The target is ribosome assembly RNA-binding protein YhbY, from Pseudomonadota; the sequence shown may be one domain of it.

Target sequence: MELSDSQKKHLKGLAHDLNPVVMIGQHGLKPSIMEAIDQALEHHQLIKIRISADNRDLRDEWLAKILEHVSEASVIQKIGHIVVLYQRNPKKPDMTRHSS

Starting binder sequence: SERRRRYVRELREFVRELRRKSRRAREHLDELLEDIEHFEQGEISLKDLVGEIEYVKVEDEEVREVMRELREENRRLVERYFGSYPQ

Folding the sequences together gives this model.
């Protein structure tokens, strides 16, 4: 189920001051990086990651592979080398609700 | 804010100066000018913008030297206008 524009705007606001919790360097998408992303999404639901691939095409390729791995995640923001990801964890409070 | 506007103006001017001096760095610097605009519009934080300058990995030695100069200048500007440098 897709996030509404209002939900995305709310999540962007929450993400604005986050630090990247996963940094992906020139060694790419090792299994340990994918595991770190899984754990971060499970724990935080909303995370900022940094994808420091050498060029835009490679950054896009790596993001696509990440999204294949975390198929339930949504991209909230993608600016420069920063990507904000959201994945609902039903065991945690729903971050997309303003009043419920 | 006035500090934010002065920081952006000086950083943009310095990036443009580097862009004139190095054709090989132009693509990276043009991407950074877009990031500066996003910061100016409030879409990314100062820490995010600093990250775009600090963590770019480049194989070309000329581009690496340009980015080193940019990091040094940005550190001075951030200290001047915001009082501390985020990590």

Every structure and every outcome described here is a model's prediction, and none has been measured in an experiment.

The first change is Glu52→Asp, in the binder's third helix. I'd call it a predicted winner for binding the target, by a clear but not dramatic margin, and Asp52 enters the reference. Glu52 forms a salt bridge with the target's Arg50, lies against Gly80 and His81, and hydrogen-bonds to both the backbone and the side chain of His81. Asp52 keeps the salt bridge, the bond to the His81 backbone and some packing on His81, but gives up the rest. Elsewhere, the binder's His28 gains a hydrogen bond to the backbone of the target's Asp54, Asp48 now rests on Ile82, and Val56 on His81. A plausible reading is that the shorter acid keeps the needed charge while letting its neighbors settle closer.

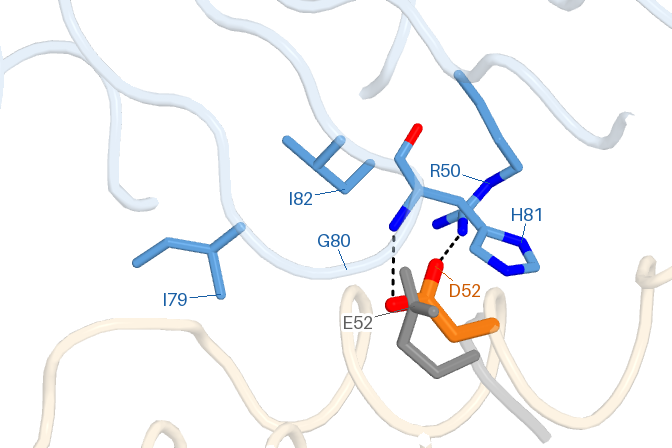
Close-up of Glu52→Asp, with the old side chain in gray, the new one in orange and the target's Arg50, Ile79, Gly80, His81 and Ile82 in blue. Dashes in these pictures mark polar contacts in a single prediction; only those that persist from model to model count as bonds in the text.

The next mutant carries two changes, Tyr55→Arg at the end of helix 3 and Lys57→Tyr in the loop just after it. Following them, predicted binding to the target is greatly reduced, and the reference stays as it was. Tyr55 lies against the target's Met23 and Arg50. Arg55 still reaches both, but now sets one positive charge beside another at Arg50, which probably costs something. At position 57, Lys packs against the target's Gln26, and Tyr covers Gln26 and Asp54. Because the changes arrive together, the loss cannot be assigned to either one.

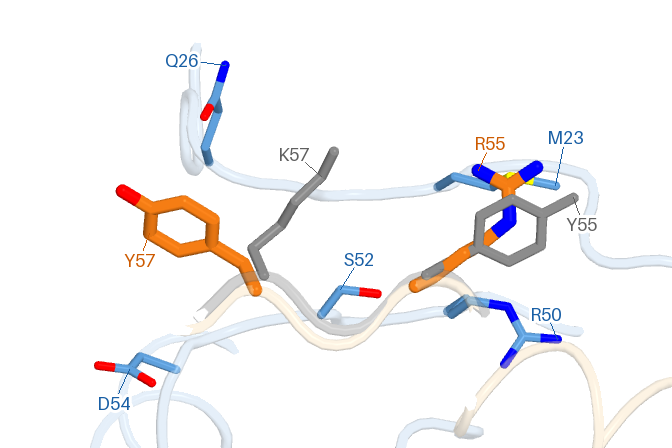
Close-up of Tyr55→Arg and Lys57→Tyr, with the target's Met23, Gln26, Arg50, Ser52 and Asp54.

His28→Tyr alters helix 2 of the binder. Relative to the reference, it makes the predicted interaction with the target much weaker, so His28 is retained. His28 hydrogen-bonds to both the backbone and the side chain of the target's Asp54. Tyr28 has only slight contact with that residue and recovers neither bond. Other contacts go too: Asp52 loses its bond to the His81 backbone, Val56 its packing on His81, and Lys57 its packing on Gln26. The bulkier Tyr side chain seems a poor substitute for a His that is well matched to an acidic partner.

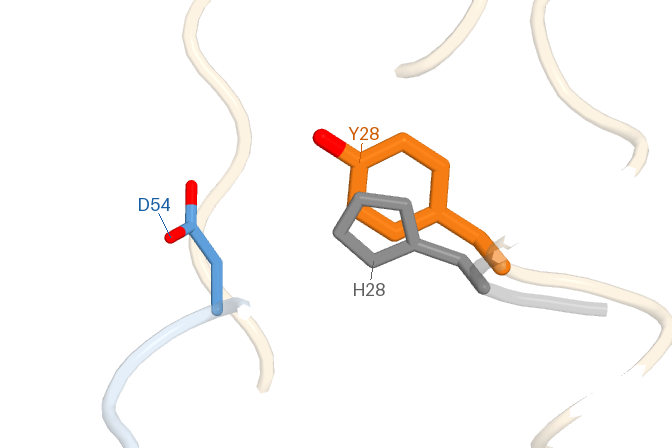
Close-up of His28→Tyr, with the target's Asp54.

Glu34→Ile also falls in helix 2. The mutant is expected to bind the target far less avidly than the reference, which keeps Glu34. Glu34 makes a salt bridge with Arg56, in a helix of the target. With Ile there, the model no longer places the residue against the target with any confidence, so no replacement contact can be described. The likely reason is simple: Ile has no charge to offer an arginine.

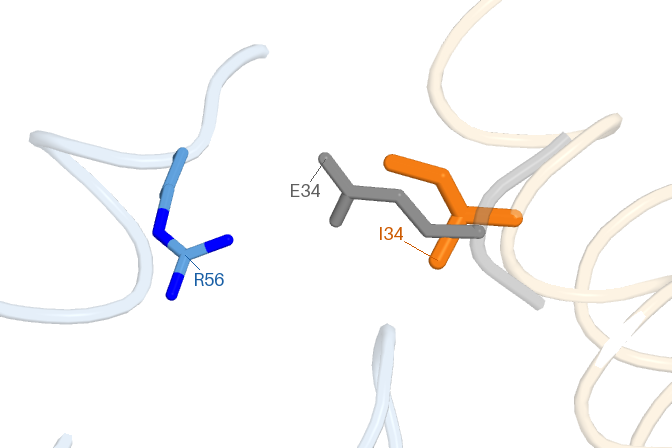
Close-up of Glu34→Ile, with the target's Arg56.

Glu27→Arg lies further toward the start of helix 2. The change is predicted to be roughly neutral for binding, and it is not carried forward. Glu27 has no lasting contact with the target. Arg27 finds one, a salt bridge with the target's Asp54 along with packing on Asn55, while the binder's Lys57 loses its contact with Gln26. The new attraction of opposite charges may be offset by losses elsewhere, but the contacts alone don't settle why the balance comes out even.

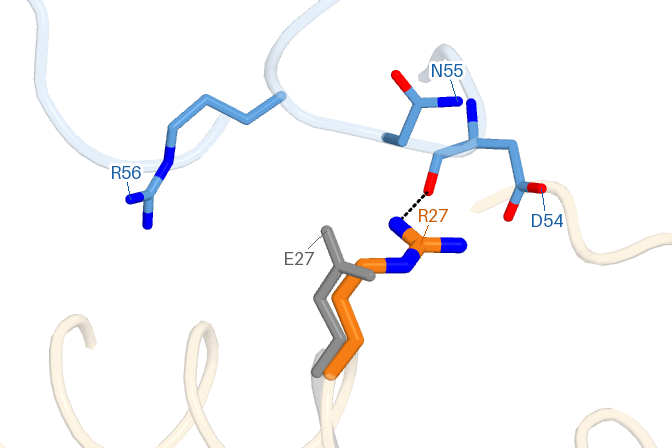
Close-up of Glu27→Arg, with the target's Asp54, Asn55 and Arg56.

Tyr55→Gln tests position 55 by itself. I'd call it a heavy loser for binding the target, as predicted, and Tyr55 stays in the reference. The Tyr ring rests on the target's Met23 and Arg50; once Gln replaces it, the modelled placement at the interface becomes too uncertain to read. Gln is polar and lacks an aromatic ring, so it probably cannot supply the broad surface that Tyr lays over these two residues.

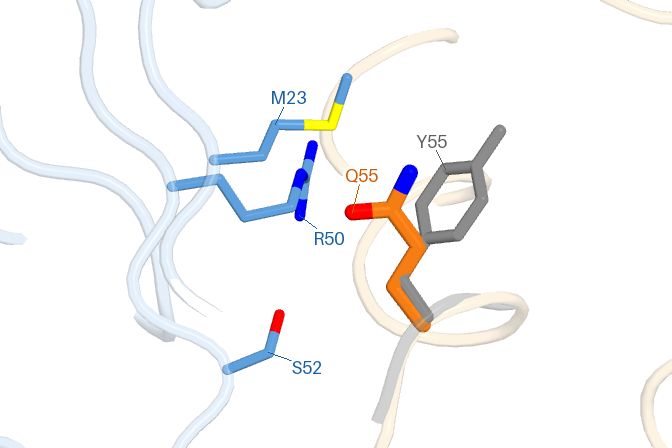
Close-up of Tyr55→Gln, with the target's Met23, Arg50 and Ser52.

Glu31→Asn returns to helix 2. Following this change, predicted binding to the target is greatly reduced, and the reference retains Glu31. That Glu bridges two positive charges on one target helix, forming salt bridges with both Arg56 and Arg59. Asn31 has no reliably modelled contact with either. Asn is both shorter and uncharged, so the loss may come from size, charge or both.

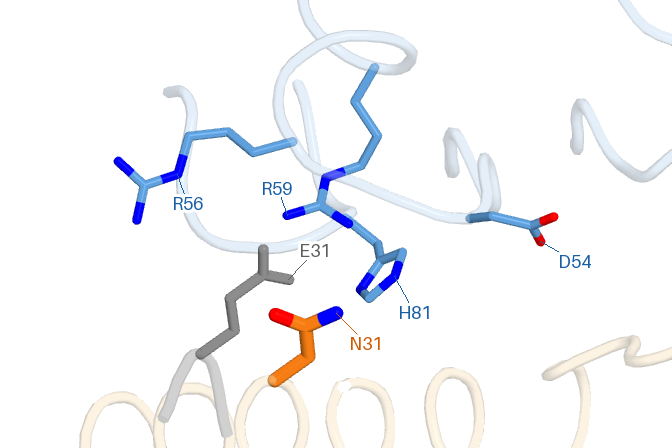
Close-up of Glu31→Asn, with the target's Asp54, Arg56, Arg59 and His81.

Asp52→Leu replaces the acid brought in by the first change. Relative to the reference, it makes the predicted interaction with the target much weaker, and Asp52 remains. Asp52 pairs with the target's Arg50, hydrogen-bonds to the backbone of His81 and packs against that residue. No trustworthy arrangement is modelled for Leu52. A greasy side chain can neither answer the charge of Arg50 nor hydrogen-bond to His81, which is probably enough to explain the drop.

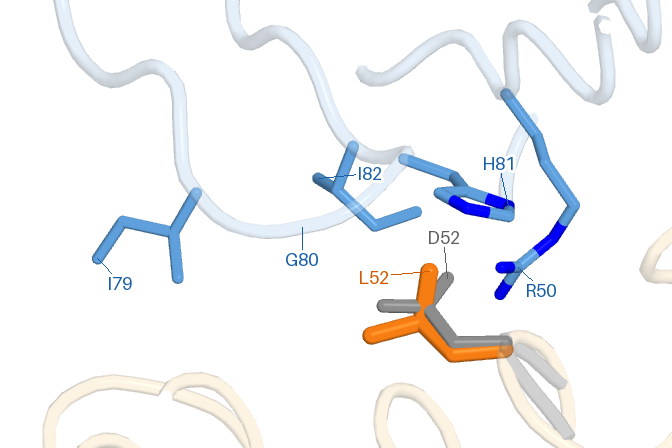
Close-up of Asp52→Leu, the variant laid onto the earlier design's pose, with the target's Arg50, Ile79, Gly80, His81 and Ile82.

Glu31→Gln is a finer test of position 31. The mutant is expected to bind the target far less avidly than the reference, so Glu31 stays. Gln is nearly the same size and shape as Glu but carries no charge. The salt bridges with the target's Arg56 and Arg59 are lost, and the model offers no dependable position for Gln31. Since length hardly differs here, the negative charge itself is the likeliest requirement.

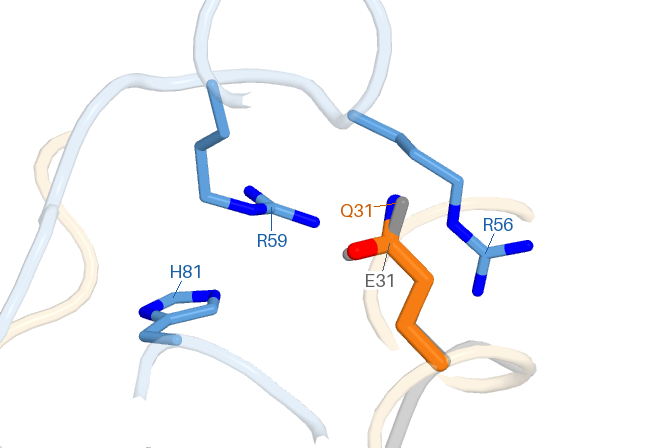
Close-up of Glu31→Gln, the variant laid onto the earlier design's pose, with the target's Arg56, Arg59 and His81.

Ile44→Lys sits in the loop between the binder's second and third helices. The change is predicted to hurt binding badly, and Ile44 is kept. Ile44 nestles against Ile79, a strand residue of the target. Lys44 still touches it, but the surroundings suffer: His28 loses its bond to the Asp54 backbone, Glu43 its backbone hydrogen bond to Gln77, and Asp52 its bond to the His81 backbone. Asp48 does gain a backbone hydrogen bond to Arg50. A charged side chain is probably a poor partner for the nonpolar Ile79.

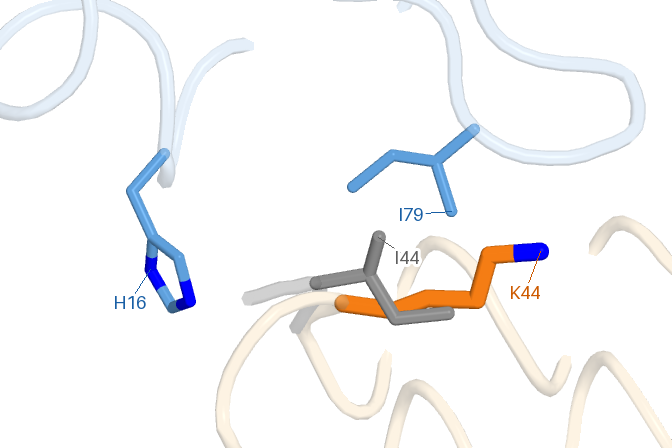
Close-up of Ile44→Lys, with the target's His16 and Ile79.

Lys47→Glu reverses a charge near the start of helix 3. I'd call it a predicted winner for binding the target, again by a clear margin, and Glu47 joins Asp52 in the reference. The contacts do not obviously account for this. Lys47 hydrogen-bonds to the target's Asn19, whereas Glu47 makes only a glancing approach to Arg50, and the binder's Glu43 loses its backbone hydrogen bond to Gln77. One tentative explanation is that a negative charge suits a surface containing Lys48 and Arg50 better than a positive one, even without a firm salt bridge.

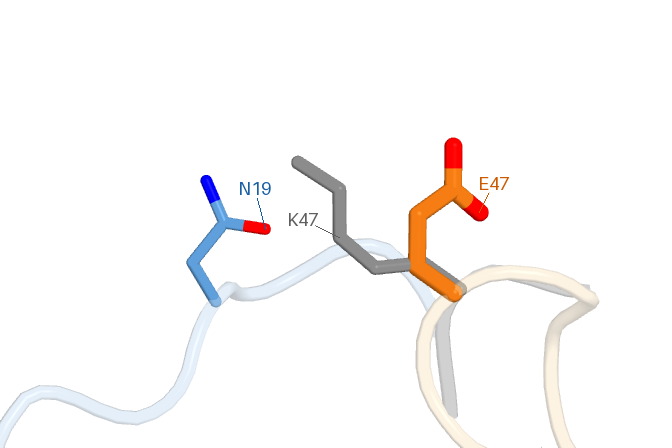
Close-up of Lys47→Glu, with the target's Asn19.

Ile44→Met and Lys57→Asp are made together, one in the loop before helix 3 and the other in the loop after it. Following them, predicted binding to the target is enhanced, and both enter the reference. Met44 rests on the target's Ile79 just as Ile44 does. Asp57 retains the packing on Gln26 and the backbone-to-backbone hydrogen bonds with Ser52 and Asp54, and its side chain adds a hydrogen bond to the Gln26 backbone. That new bond is the visible gain and may contribute, but the two changes are never separated, so neither can claim the improvement.

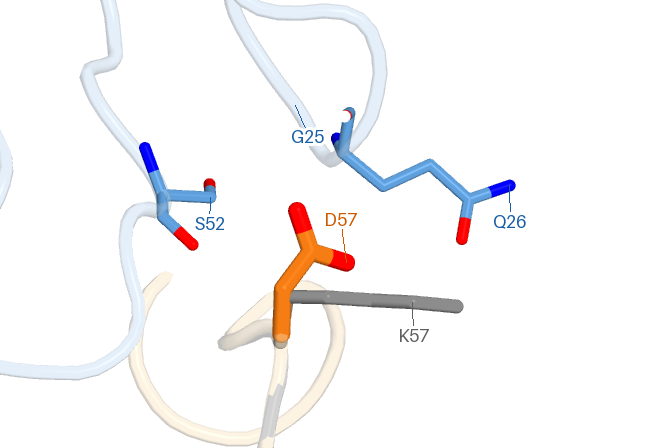
Close-up of Lys57→Asp, with the target's Gly25, Gln26 and Ser52.

Asp52→Asn removes a charge while scarcely altering size. Relative to the reference, it makes the predicted interaction with the target much weaker, and Asp52 stays. The salt bridge with the target's Arg50 becomes an ordinary hydrogen bond, and both contacts with His81 disappear. Nearby, His28 loses its bond to the Asp54 side chain and Asp48 its backbone bond to Arg50. With size so closely matched, the missing negative charge is the probable cause.

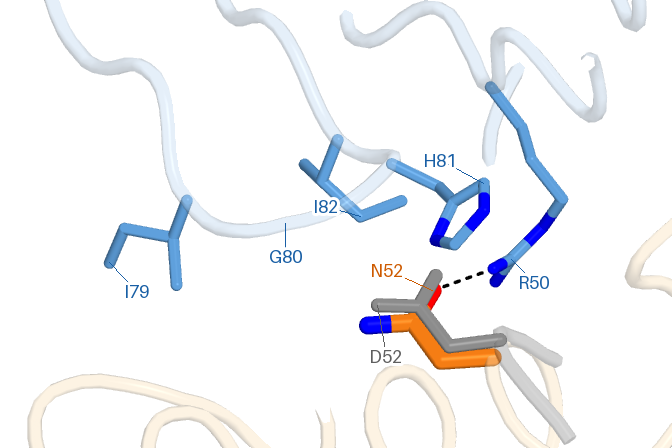
Close-up of Asp52→Asn, with the target's Arg50, Ile79, Gly80, His81 and Ile82.

Asp48→Tyr is one helical turn earlier in helix 3. The mutant is expected to bind the target far less avidly than the reference, which holds on to Asp48. Asp48 forms a salt bridge with the target's Lys48, packs against Lys48 and Ile82, and makes a backbone hydrogen bond to Arg50. For Tyr48, the model gives no placement firm enough to interpret. Tyr is much larger and uncharged, so it likely fails both to fit and to pair with the lysine.

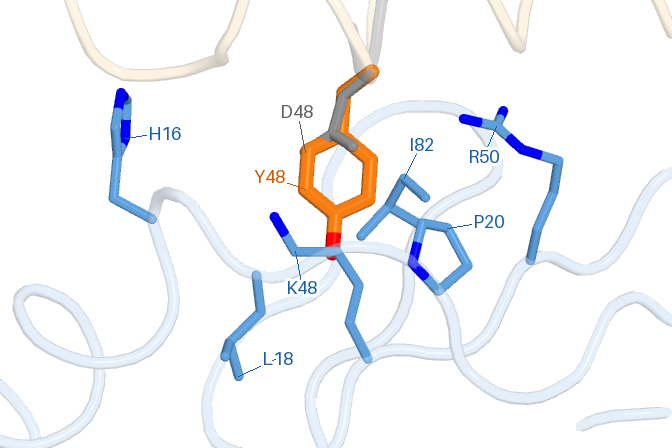
Close-up of Asp48→Tyr, the variant laid onto the earlier design's pose, with the target's His16, Leu18, Pro20, Lys48, Arg50 and Ile82.

Met44→Trp enlarges the nonpolar side chain in the loop before helix 3. The change is predicted to hurt binding badly, and Met44 is retained. Locally there is more contact: Trp44 covers the target's Ile79 and Ile82, and the binder's Glu43 also comes to rest on Ile79. Yet His28 loses both hydrogen bonds to Asp54, and Asp52 loses its salt bridge with Arg50. The bulk of Trp may push the binder out of the position those polar contacts need.

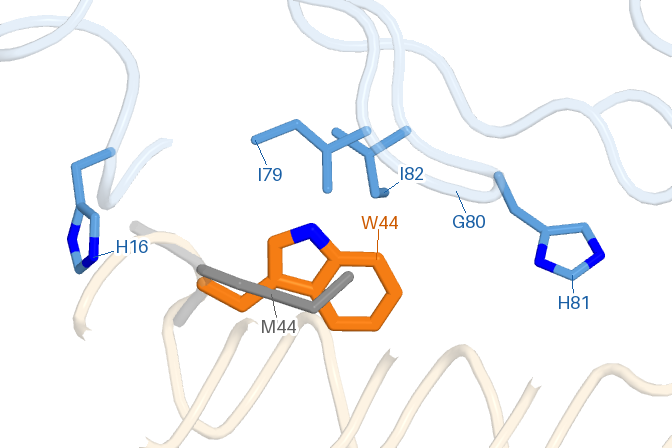
Close-up of Met44→Trp, with the target's His16, Ile79, Gly80, His81 and Ile82.

Asp48→Asn is the gentler replacement at position 48. I'd call it a heavy loser for binding the target, again by prediction, and the reference keeps Asp48. Asn48 still packs on the target's Ile82, but the salt bridge and packing with Lys48 are gone, as is the backbone hydrogen bond to Arg50. The binder's Asp52 picks up contact with Gly80, evidently too little to compensate. Asn is close to Asp in size, so the lost charge opposite Lys48 is the most likely culprit.

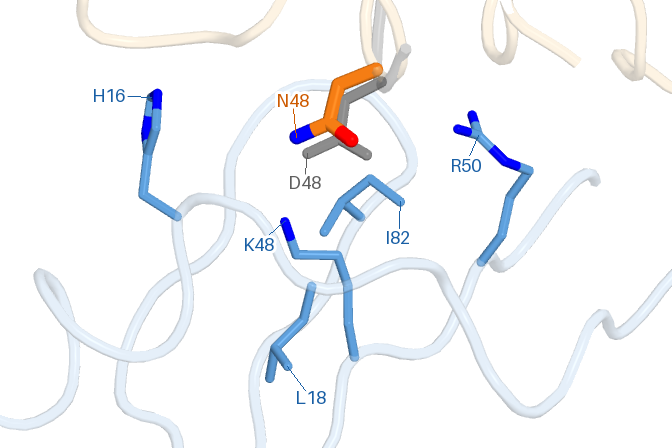
Close-up of Asp48→Asn, with the target's His16, Leu18, Lys48, Arg50 and Ile82.

Asp52→Glu restores the starting residue at position 52, now among the other accepted changes. Following it, predicted binding to the target is greatly reduced, and Asp52 remains. Judged at this residue alone, the result is surprising: Glu52 keeps the salt bridge with the target's Arg50 and the bond to the His81 backbone, and adds packing on Gly80 and a hydrogen bond to the His81 side chain. The losses lie elsewhere, as His28 gives up both bonds to Asp54 and Val56 its packing on His81. The longer acid perhaps holds the binder slightly too far away for those neighbors.

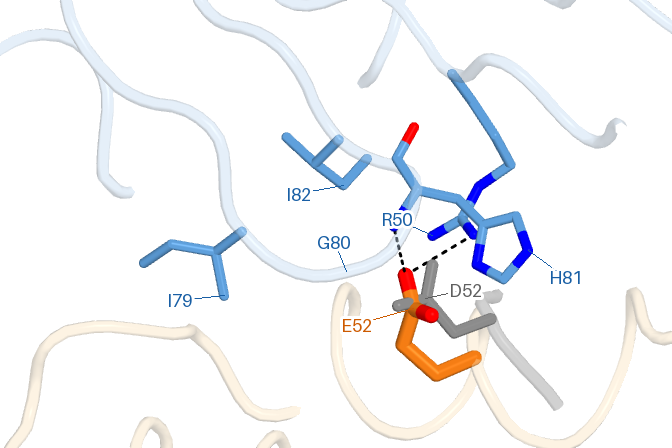
Close-up of Asp52→Glu, with the target's Arg50, Ile79, Gly80, His81 and Ile82.

Glu43→Ala and Tyr55→Asp are made together, in the loop before helix 3 and at that helix's end. Relative to the reference, they make the predicted interaction with the target weaker, a plain loss rather than a collapse, and neither is kept. Both Glu43 and Ala43 only brush the target's His16, Gln77 and Ile79. Asp55 exchanges the packing of Tyr on Arg50, and a backbone hydrogen bond to Ser52, for a salt bridge with Arg50, hydrogen bonds to Ser52 and His81, and packing on His81. Asp52 also gains contact with Gly80. Against that, His28 loses both bonds to Asp54 and Val56 leaves His81. Losing the aromatic ring may matter, but the pairing leaves the cause open.

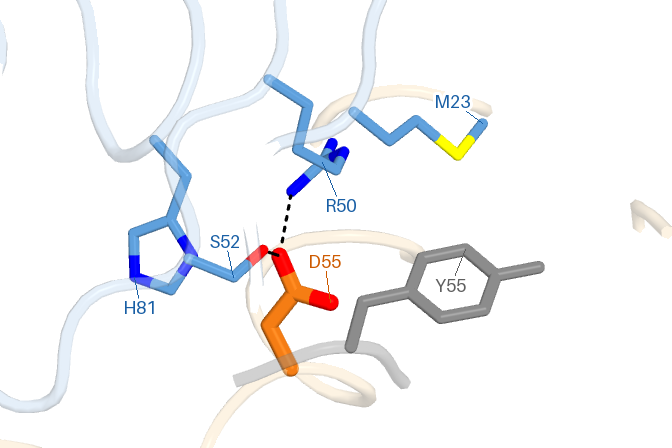
Close-up of Tyr55→Asp, with the target's Met23, Arg50, Ser52 and His81.

The best design overall is therefore the reference carrying Ile44→Met, Lys47→Glu, Glu52→Asp and Lys57→Asp, and its predicted binding is far better than that of the starting design.

Final binder sequence: SERRRRYVRELREFVRELRRKSRRAREHLDELLEDIEHFEQGEMSLEDLVGDIEYVDVEDEEVREVMRELREENRRLVERYFGSYPQ

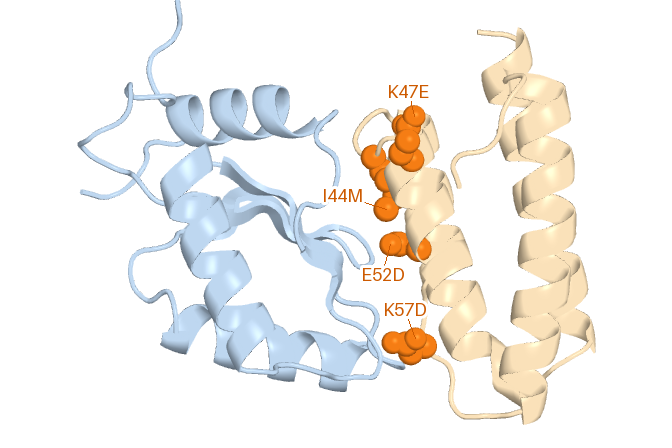
The whole final complex, with the target in pale blue, the binder in pale orange and the side chains that differ from the start as orange spheres.

Taken together, the predictions favor a binder that meets this target's positive charges with well-placed acids. On helix 2, Glu31 faces Arg56 and Arg59, and Glu34 faces Arg56; neutral replacements at either position are predicted to be very costly. On helix 3, Asp48 pairs with Lys48 and Asp52 with Arg50. Asn fails at both, which points to charge, and Glu falls short of Asp at position 52, which suggests that length matters too. Glu is favored over Lys at position 47, although no firm contact explains why.

Other positions ask for different chemistry. His28 suits Asp54, and Tyr does not replace it. Position 55 favors the aromatic Tyr over Gln; Arg and Asp also do poorly there, but only in company with other changes. Position 44 wants a nonpolar side chain of moderate size against Ile79: Ile and Met both serve, while Lys and Trp do not. Asp57 looks promising beside Gln26, though its benefit is never separated from that of Met44. Position 27 appears tolerant, since Arg there changes little. What the predictions advise against is neutralizing the acids, placing a positive charge near Arg50, or judging a change by its own contacts alone, because several that keep or add local contacts still lose the hydrogen bonds between His28 and Asp54.